Researcher: The target is GfV-B65-ORF1, from Ichnoviriform: MIICLSLFFRSSIATMSGHLGGSEWVDKLVADIIACDNELQAYTQLEKIGTDEKIKMATIRAKKEMLIVELRRAVRFWSVVPAYIKDIILSSTM

The starting nanobody, numbered sequentially along its chain: QVQLQESGGGLVMTGGSLRLSCAVSGRTSSLYAMAWFRQAPGKEREFVSGMFLDDGASYSADSVKDRFTISRDKTKNTVYLQMNSLKPEDTAVYYCAADTTGLSINVNDKSLYNYWGQGTQVTVSS

Modelled complex:
Amino acid sequence: MIICLSLFFRSSIATMSGHLGGSEWVDKLVADIIACDNELQAYTQLEKIGTDEKIKMATIRAKKEMLIVELRRAVRFWSVVPAYIKDIILSSTM
Amino acid sequence: QVQLQESGGGLVMTGGSLRLSCAVSGRTSSLYAMAWFRQAPGKEREFVSGMFLDDGASYSADSVKDRFTISRDKTKNTVYLQMNSLKPEDTAVYYCAADTTGLSINVNDKSLYNYWGQGTQVTVSS
């Protein structure tokens, strides 16, 4: 939870600077999305998932969704988007 | 489903202007992106200009960016391509394309558009 929130704040700050993606910014967005997925996967391996865990998972999913929106905005005018980025975006849309 | 109907094509002299229209009907609430592509004889279909409908951000190919402008009339569910300073190299069939799935990632990737019009011929004579 804390790691994803911290990365989310940095991503929002970069977006507030008014620049649509360079490769460094896109790399950070991808890393932040992977971190959210890793945290979510850790929760699904718990024997019991209570109300507190469900709330935390929902928060991480909401953050991941916002990071995907930023990733889409960062690459939308690239002439070529690498396949791994397309896979990240399309898997979340489907 | 949506249907796309292009209009406004025709014959025009070099240096002239033309405005293409793409009227969208059907289930338009799912429209995510719209774009114009063109195909000259013997060439592959290439991106011309496109826009994301959520915020209206648009991009035109380098070869046309100072001459062609994409725009939208939300009230008519219509997207336009204003073409100025036309050249013989602009001669092509122009296609309107739409993405209703939200799968468009970069606006110029034709593989992510799931609806296409039949095309309208633009011929620029010298």

How does it sit?

Modeller: Its CDR2 loop meets the target's R73, R76 and F77, while CDR3 covers a hydrophobic patch around target V81, I89 and L90, with binder D109 salt-bridging target K86. The structures and changes in binding are all predictions, not measurements.

Researcher: Binder F52 rests against target R76 and F77, and binder D54 salt-bridges R76. Do F to Q at position 52 and D to Y at position 54 help or hinder?

Modeller: They are a large predicted hindrance, leaving no reliable placement. Losing both an aromatic contact and a charge pair may explain it.

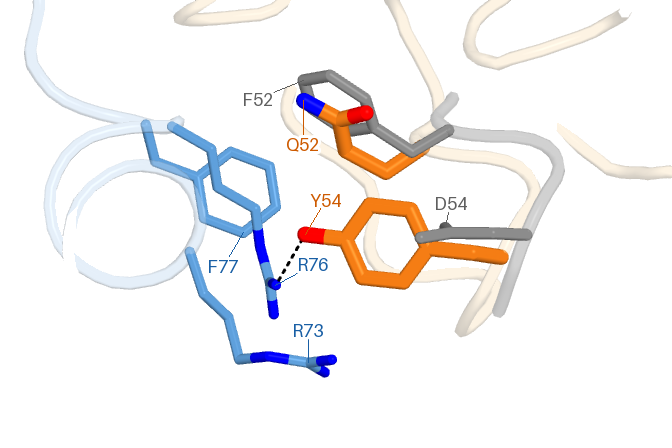
F to Q at 52 and D to Y at 54 near target R73, R76 and F77, with old side chains gray, new ones orange and target residues blue. The close-ups each come from a single predicted structure, whose polar contacts are dashed; the description keeps to bonds found in a majority of the models.

Researcher: Binder N106 hydrogen-bonds to target W78's backbone; binder V107 bonds to target R76, backbone to backbone, and touches F77. Would N to Q at position 106 with V to W at position 107 outcompete the template, our best design so far?

Modeller: No, it is expected to lose badly, and its position is uncertain. Larger side chains may disrupt this close backbone pairing.

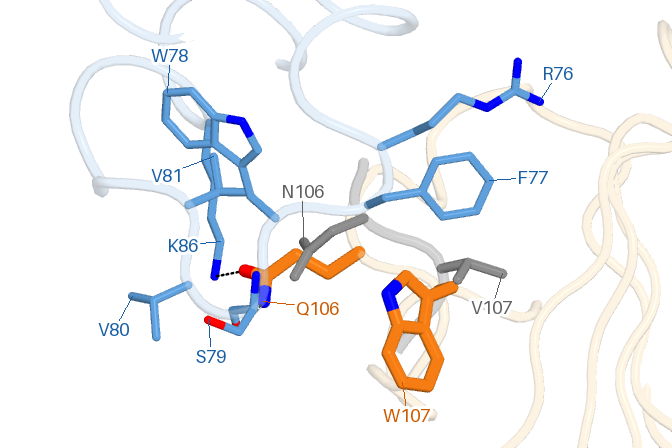
N to Q at 106 and V to W at 107 beside target R76 through V81.

Researcher: Binder I105 nestles among target V81, K86, I89 and L90. What follows from I to Q at position 105 with F to T at position 52?

Modeller: Predicted binding becomes much weaker, with no dependable arrangement. Both edits make greasy contacts polar, and either could be responsible.

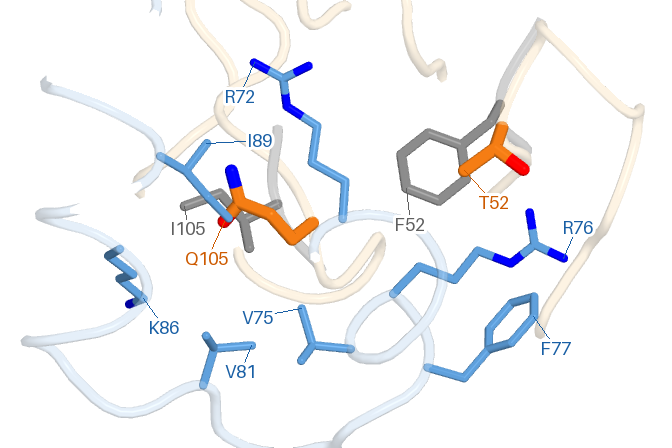
I to Q at 105 and F to T at 52 near target R76, F77, V81 and I89.

Researcher: Binder N108 touches target S79. What is your verdict on N to Y at position 108 with V to I at position 107, beside target F77?

Modeller: A predicted hindrance, and the fit is unresolved. Tyrosine may be too bulky there, though this mutant cannot separate the edits.

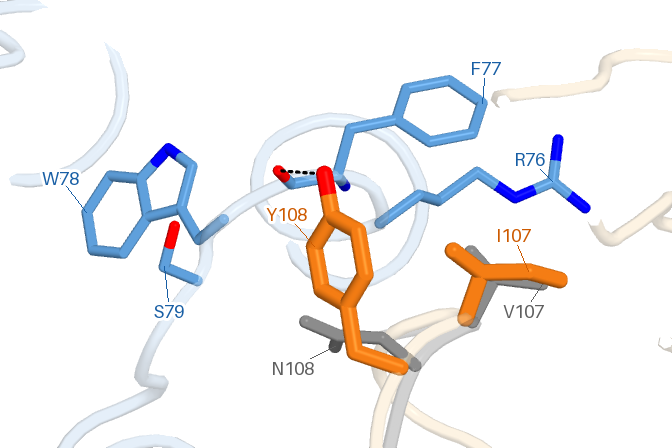
N to Y at 108 and V to I at 107 near target F77 and S79.

Researcher: Binder Y59 leans on target F77. Would Y to E at position 59 beat the template?

Modeller: Yes, it is predicted to, and becomes the template. E59 still touches F77, and binder N106 gains a hydrogen bond to target S79's backbone. Negative charge may suit this arginine-rich surface, although no new salt bridge appears.

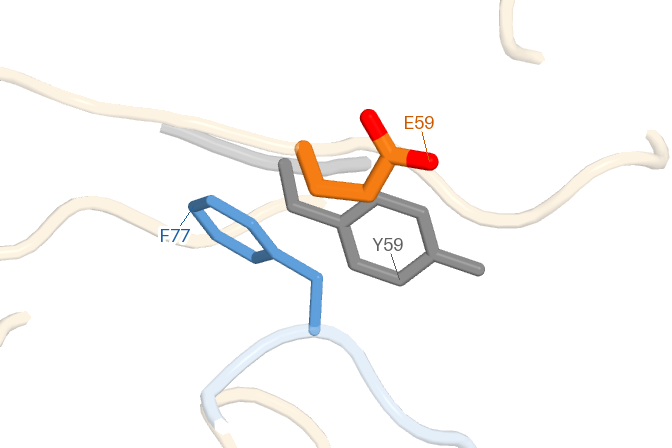
Y to E at 59 beside target F77.

Researcher: Binder G102 hydrogen-bonds through its backbone to target R72. What does G to Y at position 102 do, together with I to V at position 105 in the hydrophobic patch and V to I at position 107?

Modeller: Computed binding becomes stronger, so all three carry forward. Y102 keeps the bond and lies against target R72 and T93, while binder Y32 and S104 lose their bonds to R72. Binder V105 and I107 retain their partners. Closer shape matching is plausible, but no single edit can take the credit.

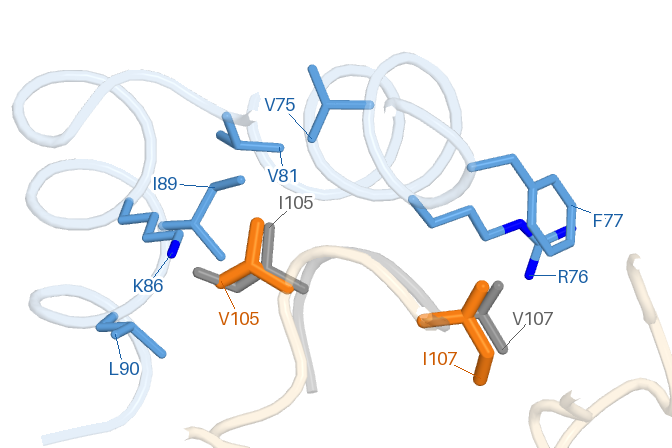
I to V at 105 and V to I at 107 near target F77, V81, I89 and L90.

Researcher: Binder S58 grazes target F77, and binder K110 has no lasting contact. How do you judge S to T at position 58, K to E at position 110 and V to I at position 105, in the patch?

Modeller: A hindrance, as modelled. All three positions keep the same contacts or lack of them, so the contacts don't explain it.

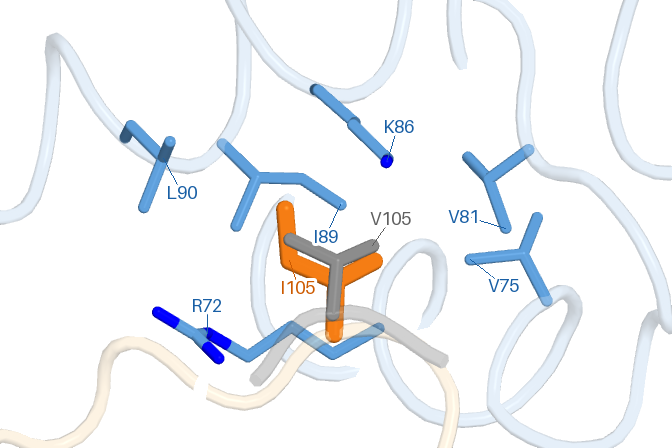
V to I at 105 among target V81, K86, I89 and L90.

Researcher: Binder L103 touches target L90. Would L to G at position 103 compete better, combined with S to D at position 58 and Y to T at position 102, beside target R72?

Modeller: No, it is predicted to fall far behind, without a trustworthy placement. Removing hydrophobic surface and loosening the loop could both contribute.

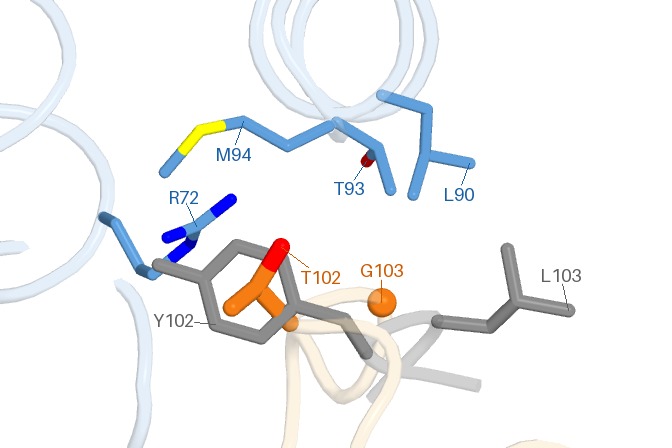
Y to T at 102 and L to G at 103 near target R72, L90 and T93.

Researcher: What consequence does F to R at position 52 have alone, against target R76 and F77?

Modeller: Expected binding drops sharply, and the docking becomes uncertain. Arginine brings positive charge near R76 and removes the ring, whose loss is shared by the earlier glutamine and threonine mutants.

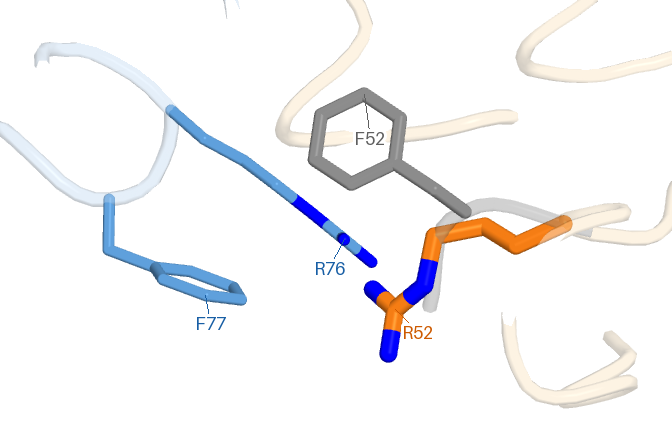
F to R at 52 beside target R76 and F77.

Researcher: Neither binder T101 nor L112 contacts the target consistently. Are T to S at position 101 and L to S at position 112 a help, a hindrance or neither?

Modeller: A predicted help, giving a new template. Neither serine holds the target, but binder S104 regains its backbone bond to target R72, and binder L103 leaves target L90. The effect may be indirect, through loop shape.

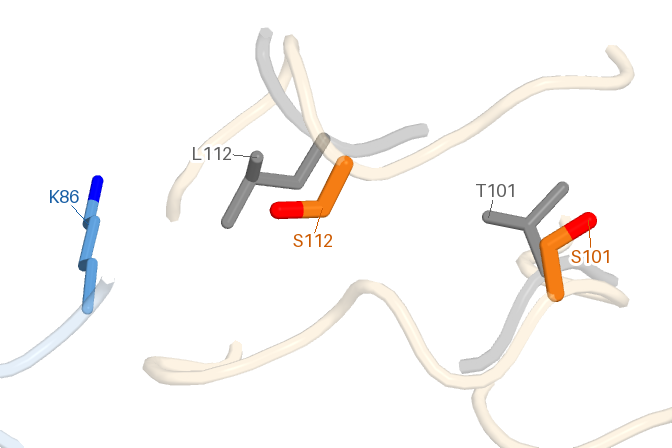
T to S at 101 and L to S at 112, with target K86.

Researcher: Binder E59 touches target F77, S104 bonds to target R72, and V105 occupies the patch. Would E to M at position 59, S to Y at position 104 and V to I at position 105 win out?

Modeller: No, a heavy loss is predicted. Those contacts persist, and binder D55 gains a salt bridge to target R73, so contacts offer no explanation. Restoring isoleucine at 105 again accompanies a loss, but never alone.

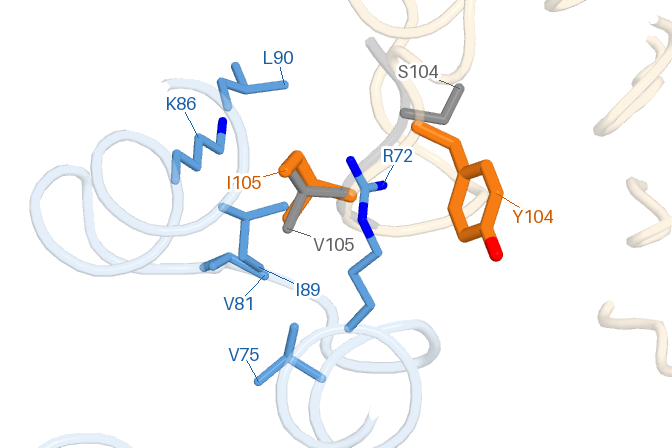
V to I at 105 and S to Y at 104 near target R72, V81 and I89.

Researcher: Binder D55 salt-bridges target R76, while Y102 and S104 hold target R72. What happens with D to Q at position 55, Y to Q at position 102 and S to W at position 104?

Modeller: Modelled binding becomes far weaker, with no convincing fit. The missing charge or tryptophan's bulk could be responsible.

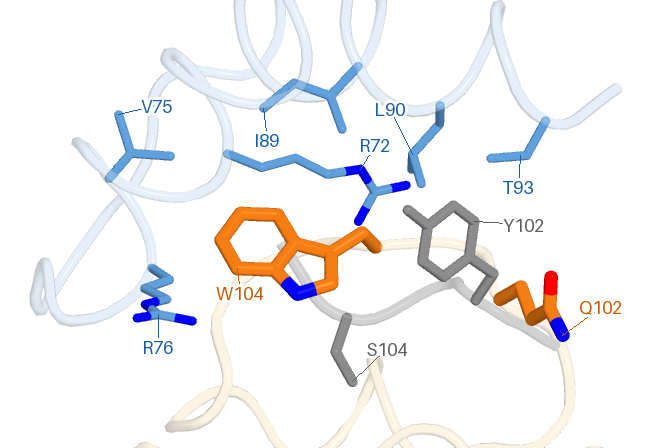
S to W at 104 and Y to Q at 102, overlaid on the template's pose near target R72, R76 and T93.

Researcher: Binder N106 bonds to the backbone of target W78 and S79. Your verdict on N to T at position 106, with Y to G at position 102 beside target R72 and T93?

Modeller: A computed hindrance. T106 touches target R76, W78 and V81 but loses those bonds, perhaps because it is shorter. G102 keeps only its backbone bond, and binder Y32 replaces S104 in bonding to R72. Either edit could matter.

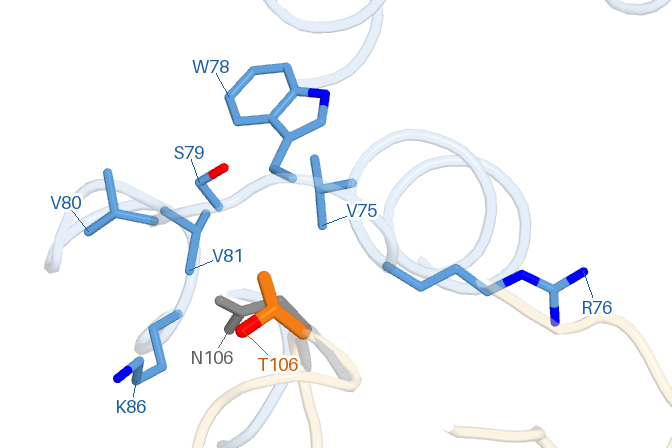
N to T at 106 beside target W78, S79 and V81.

Researcher: Binder A57 sits against target F77. Would A to G at position 57 outcompete the template?

Modeller: They look evenly matched in the predictions, so the template stays. G57 only brushes F77, while binder D54 regains its salt bridge to target R76, possibly compensating.

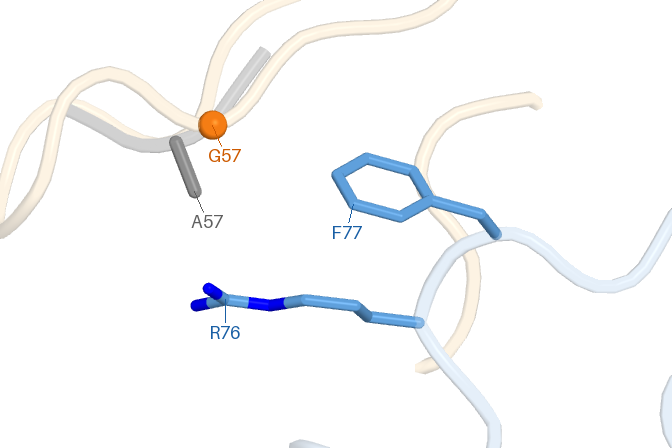
A to G at 57 near target R76 and F77.

Researcher: What does Y to Q at position 102 do alone, where the ring covers target R72 and T93?

Modeller: Predicted binding is about unchanged, and tyrosine stays. Q102 loses that packing but keeps the backbone bond, and binder Y32 bonds to R72. The ring seems dispensable, pointing to the other edits in the mutant with tryptophan at 104.

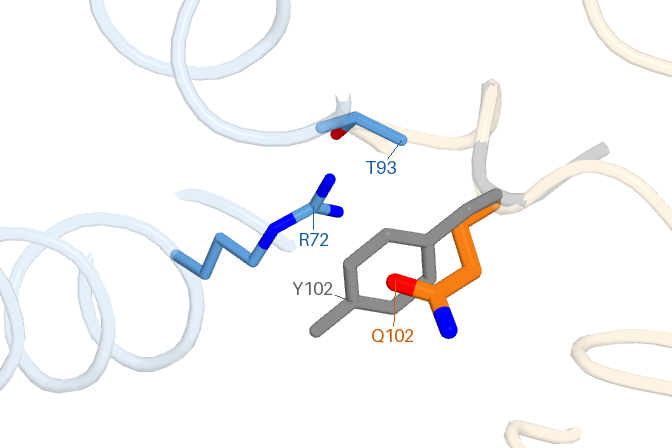
Y to Q at 102 beside target R72 and T93.

Researcher: Does S to D at position 104, whose backbone bonds to target R72, help or hinder?

Modeller: It is a severe predicted hindrance, with no secure placement despite the nearby arginine. Given the tyrosine and tryptophan mutants, this position may need a small, neutral side chain.

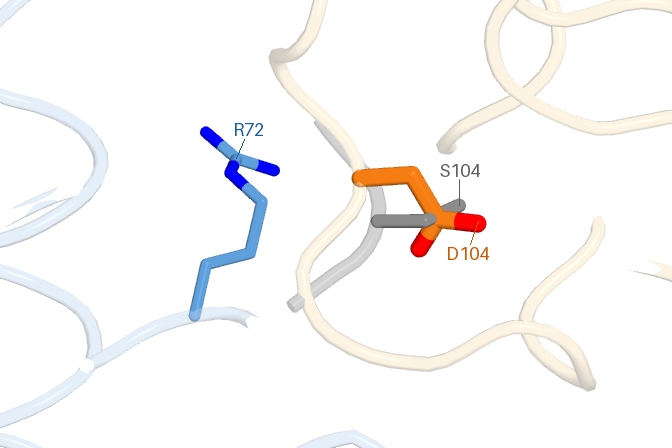
S to D at 104 beside target R72.

Researcher: Which design comes out best, and what does this target want?

Modeller: The best carries binder E59, S101, Y102, V105, I107 and S112. Its interface is confidently modelled, and its predicted binding is far better than the start's: QVQLQESGGGLVMTGGSLRLSCAVSGRTSSLYAMAWFRQAPGKEREFVSGMFLDDGASESADSVKDRFTISRDKTKNTVYLQMNSLKPEDTAVYYCAADTSYLSVNINDKSSYNYWGQGTQVTVSS

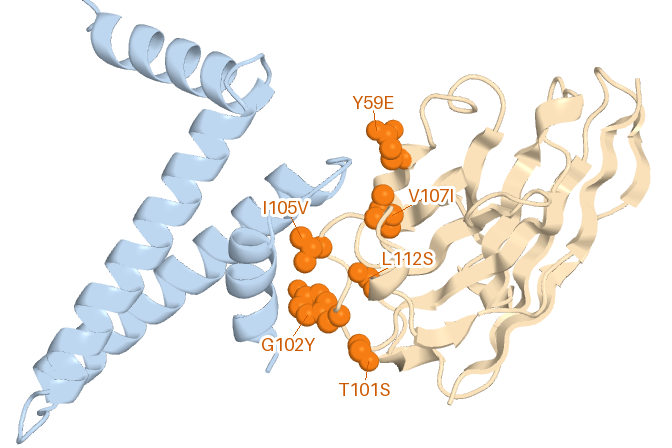
The final complex, target pale blue and binder pale orange, with changed side chains as orange spheres.

Modeller: The predictions favor aromatic F52 and aliphatic I107 against target F77, compact hydrophobic V105 in the patch, and N106's amide bonding to the target's backbone. They favor keeping binder D55 and D109 opposite target R76 and K86, and glutamate over tyrosine at 59. Near target R72, binder position 102 accepts tyrosine or glutamine, while 104 fares best as serine. They disfavor arginine at 52 and aspartate at 104 and, less certainly, polar residues at 52 or 105 and bulky rings at 104, 107 or 108.